User: How can a nanobody grip a sheet where exposed hydrophobic side chains lie among polar and acidic ones? The target is a heavy-metal-associated domain-containing protein from Bacteroidota.

Target: MRCLFFILLASSCSLGYCQKNKFDTLFIQTSALCQDCKQRIESSLNNQRGVKYAELDLDTKVAICVYRPAKNTASCLRLAVAKVGYDADDVKAYPEAVLLLPKCCQPGGH

Starting nanobody: EVQLVESGGGVVQPGGSLRLSCVASRIAFSKSAMAWYRQTPGNQRDWLATILPDGRTNYADSVKGRFTVSRDNAKNTVYLQMNSLRPEDTALYYCRDQRNNYWGQGTLVTVSS

Here is the predicted structure of the unmutated complex.
């Protein structure tokens, strides 16, 4: 002890530390129907804390959201989609938000 | 580099069945949404089915009830079980990794008497 000042500069980039600074990827099944739906969902997700980017695929209707799990959660990201009028996995769209969508974006697509 | 390799294509009679496989390498497959598409000459690729990392699935209306997508995360493999095949199902079939936006090279399915 007295002869060795041990500088174990933490190899604290062990899995736990590195994961705290890493991004995770969330896939959200949405009720999107059209290009305007894509823009609304992407805008909502990209404005959330810790989101690096989000993109919705109109073919699959699945949004990919790359985010920092230290700054946000999957539940909050699903709510961001629901609050702008779209189902997000098992989270239902907020009814008041659905009513504000153009008719082509509402259920039934009319 | 991500590689997706489809297999299981071939020639089958109308009403027949075929199971396609897509083996992925060098991805975190258990964290990827996987999809199947098909393409006929002169047309865009048509989406058929998606399977999420948690196993939830969705299908295009044209194949719902006839096609089933599944995954085996231990084998890094996604499957497409195709039943009640019709001549209009003749196409080149692709798997897609939506997380990395990678496509396989495709496997040909021909439905012909």
């Amino acid at each position: 002890m007295r002869c060795l000042f041990f500088i174990l500069l933490a190899s604290s980039c062990s899995l736990g530390y590195c994961q705290k600074n890493k991004f995770d990827t969330l896939f959200i099944q949405t009720s999107a129907l059209c290009q305007d739906c894509k823009q609304r969902i992407e805008s909502s997700l990209n404005n959330q804390r810790g989101v690096k980017y989000a993109e919705l695929d109109l073919d699959t209707k699945v949004a990919i959201c790359v985010y920092r799990p230290a700054k946000n959660t999957a539940s909050c990201l699903r709510l961001a989609v629901a609050k702008v009028g779209y189902d997000a996995d098992d989270v239902k769209a907020y009814p008041e938000a659905v009513l504000l969508l153009p008719k082509c974006c509402q259920p039934g697509g009319h | 580099e991500v590689q997706l390799v489809e297999s299981g294509g071939g020639v089958v009679q109308p009403g027949g069945s075929l199971r396609l496989s897509c083996v992925a390498s060098r991805i975190a497959f258990s964290k990827s949404a996987m999809a199947w598409y098909r393409q006929t000459p002169g047309n865009q690729r048509d989406w058929l089915a998606t399977i999420l990392p948690d196993g939830r699935t969705n299908y295009a209306d044209s194949v719902k009830g006839r096609f089933t997508v599944s995954r085996d995360n231990a084998k890094n493999t996604v499957y497409l079980q195709m039943n009640s095949l019709r001549p209009e199902d003749t196409a080149l079939y692709y798997c897609r990794d939506q997380r990395n936006n990678y496509w396989g090279q495709g496997t040909l399915v021909t439905v012909s008497s």

Reply: It has to cover the greasy patch while finding partners for the polar groups nearby. Here the binder's CDR loops cover target F27, V62 and I64, its R96 and R56 pair with target D57 and D89, and its framework Y37 and W47 meet the target loop around D59. Numbering is sequential along each chain, with no antibody scheme. Every structure and change in binding described here is computed rather than measured. Each variant is compared with the baseline, the best design so far.

User: Binder L52 and P53, in CDR2, rest on target V62 and F27 respectively. Where does the L52R+P53S variant land relative to the baseline?

Reply: Below it, by prediction, and with no reliable pose. Putting polar side chains over two hydrophobic partners is a plausible cause, though neither edit can be blamed individually.

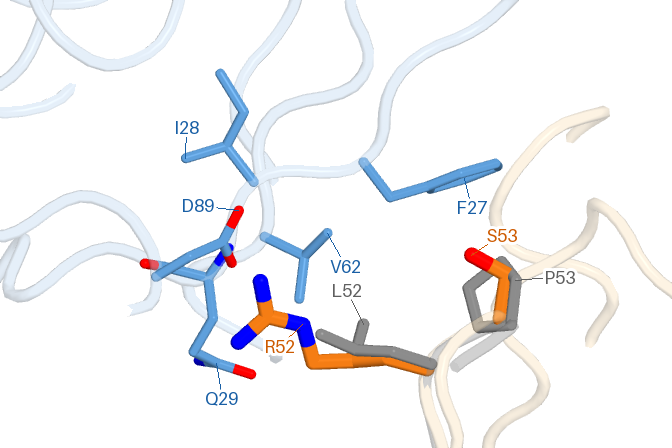
L52R+P53S overlaid on the baseline pose near target F27 and V62, with old side chains gray, new ones orange and target residues blue. Throughout, dashed lines are the polar contacts of just the one model drawn; the text goes by what most predictions agree on, which may be fewer bonds.

User: In CDR3, R96 forms a salt bridge with target D57, and binder R99 lies against target F27 and I64. If R96K+R99F were built, would it beat the baseline?

Reply: Probably not; it is predicted to fall short, and its placement is uncertain. Lysine may pair less well with the aspartate, or the rigid ring may fit poorly where a flexible chain lay.

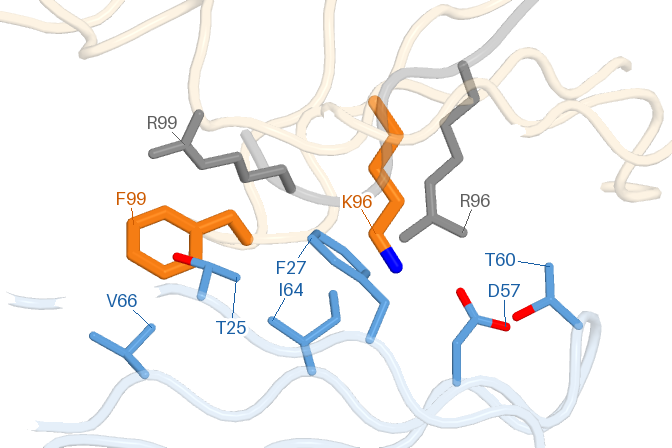
R96K+R99F with target F27, D57 and I64.

User: L52Y replaces the leucine touching target V62. True or false: the binder no longer binds as well as the baseline.

Reply: True, it is predicted to bind less well. No dependable pose shows why, but tyrosine may be too long and flat for the space leucine occupies.

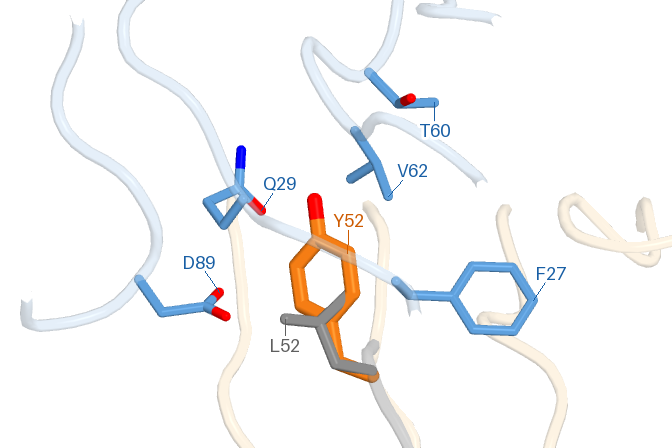
L52Y overlaid on the baseline pose near target F27, Q29 and V62.

User: Q98 in CDR3 hydrogen-bonds to target T60 and the backbone of target V62, and also leans on that valine. With Q98Y, is binding predicted to drop?

Reply: Yes, it is predicted to drop, and the new contacts are unresolved. A bulky ring probably cannot reproduce glutamine's hydrogen bonds or fit comfortably in its place.

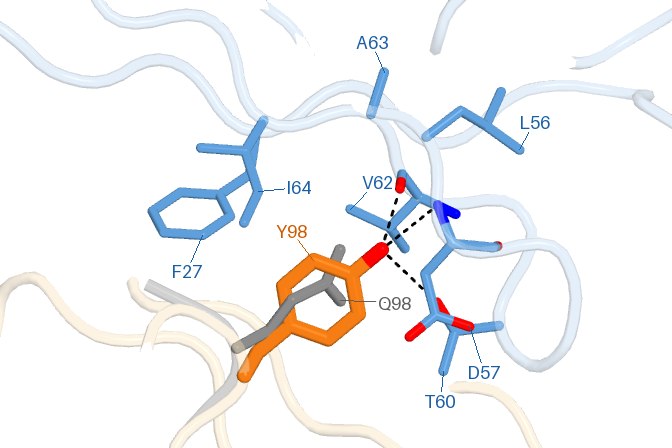
Q98Y with target D57, T60, V62 and I64.

User: R99K changes the CDR3 arginine lying on target F27 and I64. In which direction does it push binding?

Reply: Upward in the prediction, so R99K enters the baseline. The lysine contacts target T25 and F27. It keeps the positive charge and a hydrocarbon stem, and its smaller tip may settle more easily on the strand.

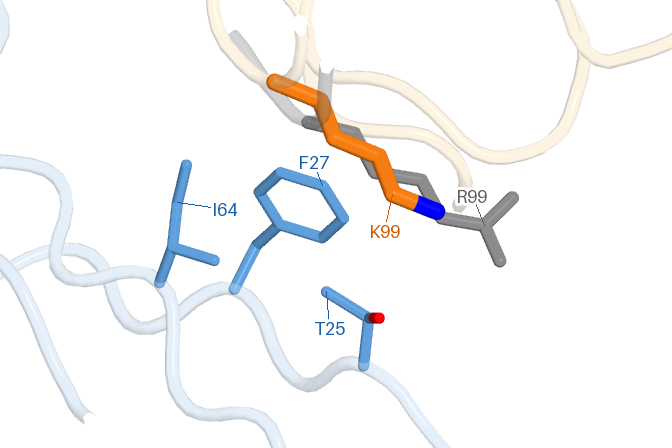
R99K with target T25, F27 and I64.

User: In this baseline, binder Q98 keeps its hydrogen bonds and touches target D57, T60, V62 and I64. What does Q98L do to the strength of the complex?

Reply: It is predicted to strengthen it, and is carried forward. Leucine sits against target T60 and V62, while binder R56 gains a salt bridge to target D90. Burying an amide costs its bonds to water, so a well-fitting hydrocarbon may be the better bargain here.

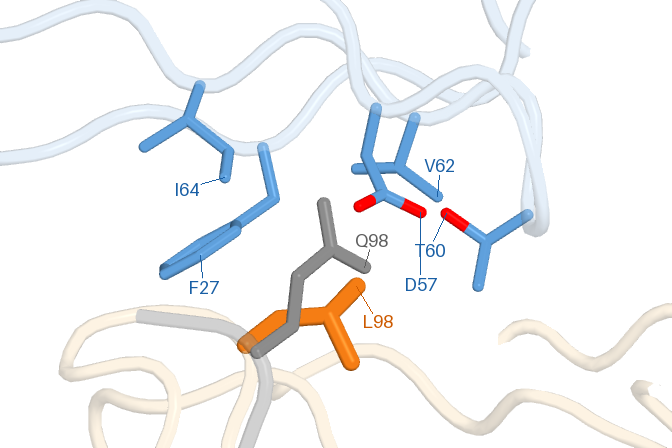
Q98L with target F27, T60, V62 and I64.

User: L98T replaces that leucine on target T60 and V62. Where does this variant land against the baseline?

Reply: Far below it in predicted binding, with no trustworthy pose. Threonine is short and partly polar, so it probably offers neither leucine's hydrophobic cover nor glutamine's reach.

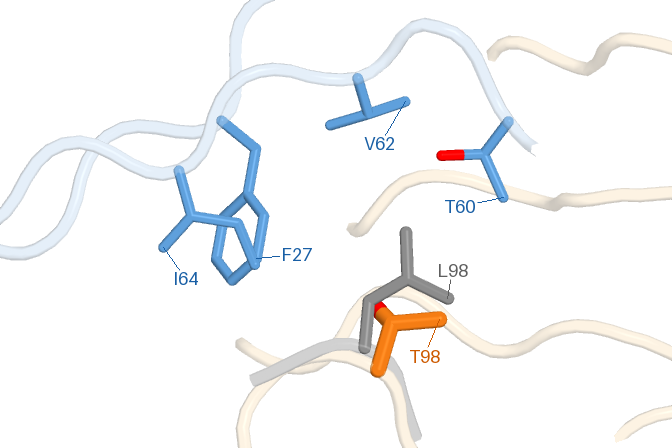
L98T with target T60, V62 and I64.

User: In CDR1, A28 makes no lasting target contact and S32 only grazes target F27. Would A28D+S32A beat the baseline?

Reply: Most likely, yes; predicted binding improves and both edits stay. Neither new residue holds a target contact. Binder K99 now hydrogen-bonds to target T25 and lies against both it and I64, while binder R56 loses its bridge to target D90. A shift in the loops could be responsible, but the two edits' contributions cannot be separated.

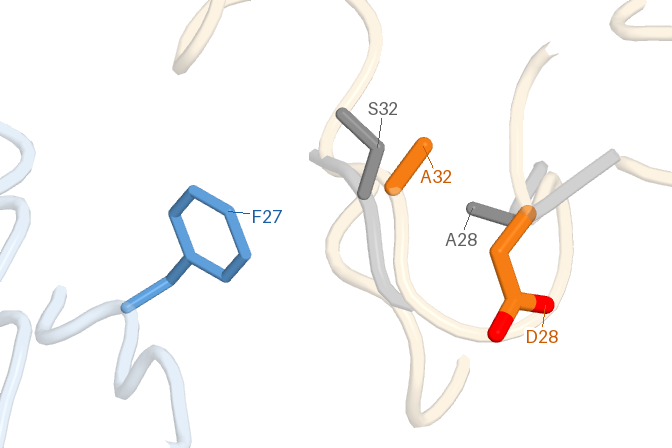
A28D+S32A with target F27.

User: Binder P53 touches target F27. Binder R56 lies against target D89 and forms a salt bridge with it, close to the like charge of target R78. True or false: P53R+R56K binds less well than the baseline.

Reply: True, and the predicted loss is large. The variant has no convincing placement. Replacing proline may loosen CDR2 and uncover the target's ring, while the shorter lysine may struggle to reach the aspartate.

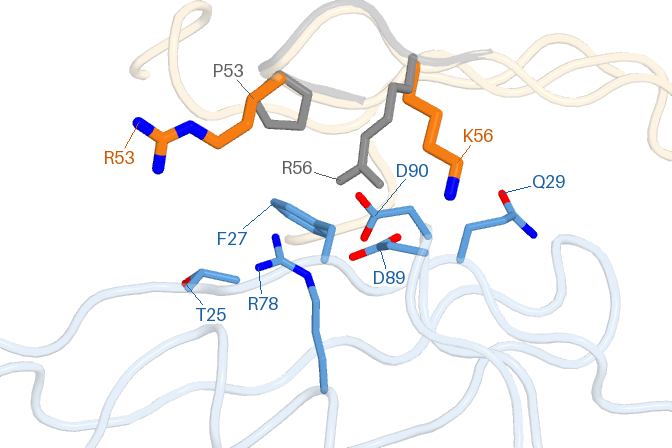
P53R+R56K overlaid on the baseline pose near target F27, R78, D89 and D90.

User: Suppose L52S replaces the CDR2 leucine on target V62. Is binding predicted to drop?

Reply: Yes, steeply, and no clear pose emerges. Serine likely leaves the valine uncovered. Together with the tyrosine result, this suggests the position needs both hydrophobic character and a moderate size.

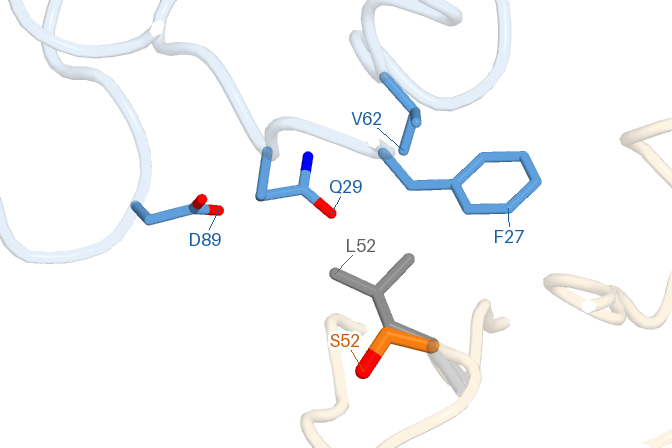
L52S overlaid on the baseline pose near target F27 and V62.

User: M34 in CDR1 has no persistent contact with the target. Which way does M34F push binding?

Reply: Upward, as computed, so it joins the baseline. Phenylalanine makes no persistent contact either, but binder R56 regains its salt bridge to target D90. This position usually points into a nanobody's core, so the ring may adjust how the loops are supported; direct contacts do not explain the gain.

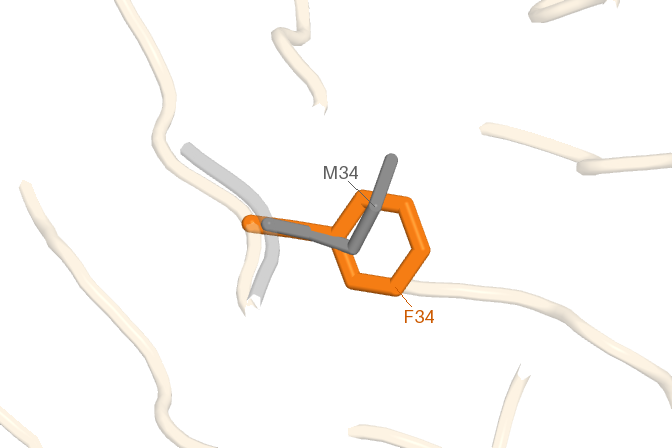
M34F, with no target residue near enough to be drawn.

User: P53L exchanges only the CDR2 proline resting on target F27. What does it do to the strength of the complex?

Reply: It greatly weakens the modelled complex. Leucine still touches target F27, so the contact alone does not account for the result. Proline's compact ring and its restraint on the backbone may be what holds this loop in shape.

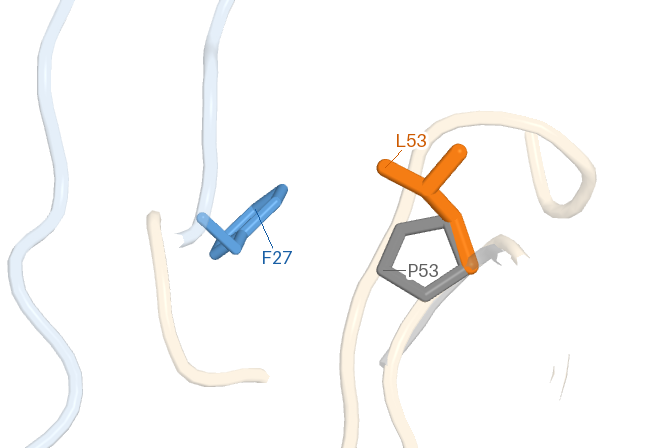
P53L with target F27.

User: N58 in CDR2 lies against target Q29. Where does N58L land relative to the baseline?

Reply: Far below, according to the prediction. Leucine keeps the contact with target Q29, but the bridge from binder R56 to target D90 disappears. A small amide probably suits this polar neighbour better than a hydrocarbon does.

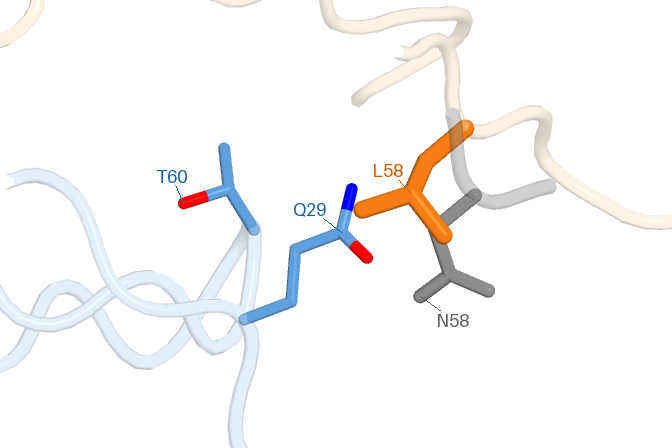
N58L with target Q29 and T60.

User: T50 in CDR2 just brushes target Q29, T60 and V62. If T50K were built, would it outdo the baseline?

Reply: Probably not; it is expected to fall far short. Lysine hydrogen-bonds to target Q29 and presses on T60 and V62. However, binder L52 loses a contact with target F27, and binder R56 loses its packing on target D89 and its bridge to D90. The long side chain seems to gain its contacts by displacing the rest of CDR2.

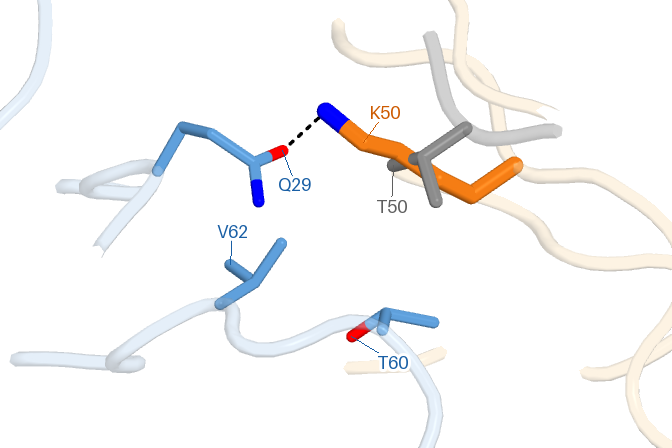
T50K with target Q29, T60 and V62.

User: K31 in CDR1 makes only glancing contact with target F27. True or false: K31R leaves the binder weaker than the baseline.

Reply: False; it is predicted to bind about as well, and the baseline keeps K31. Arginine forms a salt bridge with target D24. Such a pair at the rim may earn little because water competes for both charges.

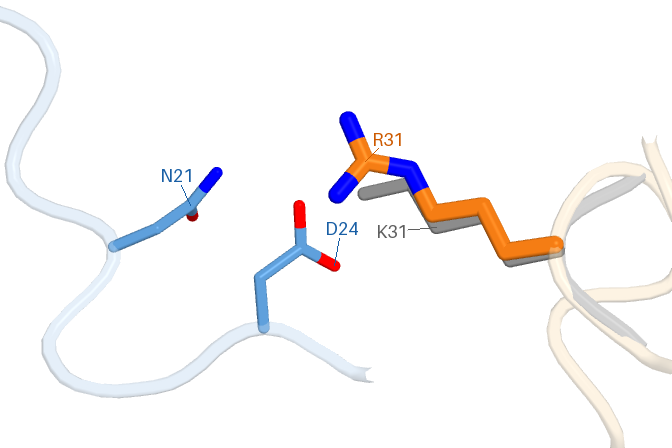
K31R with target N21 and D24.

User: A35 in CDR1 scarcely reaches target T60. If A35L is introduced, is binding predicted to drop?

Reply: Yes, the predicted drop is large. The new leucine meets target T60, and binder L98 adds contacts with target F27, D57 and I64. Meanwhile binder L52 leaves target V62, and binder R56 gives up its packing on target D89 and its bridge to D90. The extra bulk may tilt the binder toward CDR3 at the expense of CDR2.

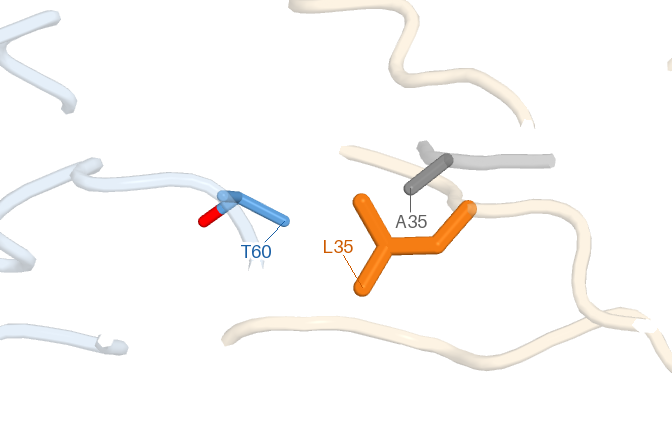
A35L with target T60.

User: A33 in CDR1 sits on target F27, and L98 in CDR3 on target T60 and V62. In which direction does A33R+L98I push binding?

Reply: Sharply downward in the prediction, with no settled pose. A long, charged arginine may not fit where alanine meets the ring, though this pair alone cannot show which edit matters.

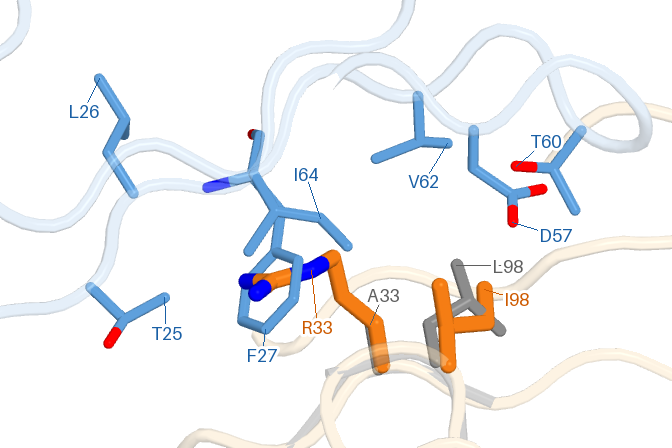
A33R+L98I overlaid on the baseline pose near target F27, T60, V62 and I64.

User: What does L98I alone, replacing the leucine on target T60 and V62, do to the strength of the complex?

Reply: Nothing notable is predicted, so the baseline keeps L98. Isoleucine touches target D57, T60 and I64, suggesting that a hydrocarbon of the same size can serve through somewhat different contacts. This points to A33R as the likely source of the paired variant's loss.

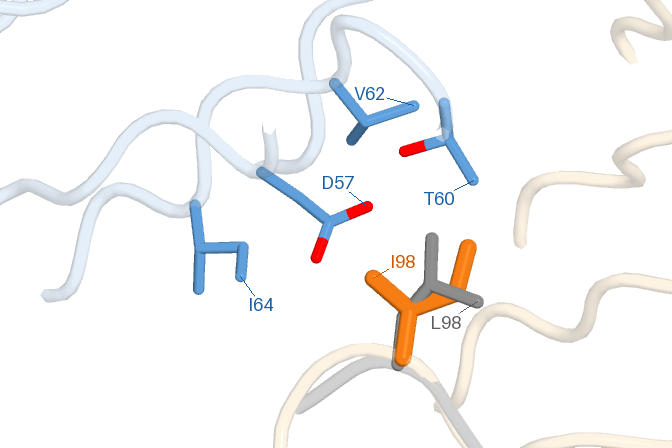
L98I with target D57, T60, V62 and I64.

User: Which design comes out best overall?

Reply: The one carrying A28D+S32A+M34F+Q98L+R99K. It is predicted to bind far better than the starting nanobody, and its interface is modelled with confidence.

Final nanobody: EVQLVESGGGVVQPGGSLRLSCVASRIDFSKAAFAWYRQTPGNQRDWLATILPDGRTNYADSVKGRFTVSRDNAKNTVYLQMNSLRPEDTALYYCRDLKNNYWGQGTLVTVSS

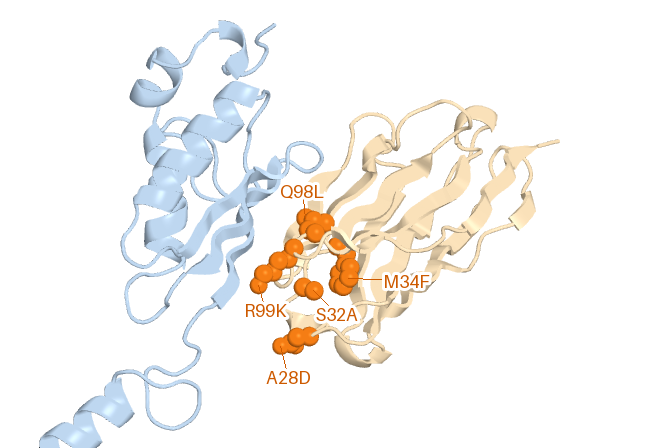
The whole final complex, with the target pale blue, the binder pale orange and side chains that differ from the start as orange spheres.

User: What does this target want from a binder?

Reply: The predictions favor closely fitted hydrophobic cover over target F27, T60, V62 and I64. On the binder, that means a small A33, leucine at 52, proline at 53 and leucine or isoleucine at 98. Binder K99 extends the cover and hydrogen-bonds to target T25.

Around that patch, they favor polar partners: binder N58 beside target Q29, binder R56 with target D89 and D90, and binder R96 with target D57, although neither arginine is varied alone. Framework Y37 and W47 hold the target loop at D59 and T60, with no alternatives tested. M34F and the A28D+S32A pair appear to help indirectly.

The predictions disfavor the bulkier replacements at binder 35 and 50, serine or tyrosine at 52, threonine or tyrosine at 98, leucine at 53 or 58, and probably arginine at 33. New contacts appear to be a poor trade whenever they loosen CDR2's hold on the hydrophobic patch and the acidic loop beside it.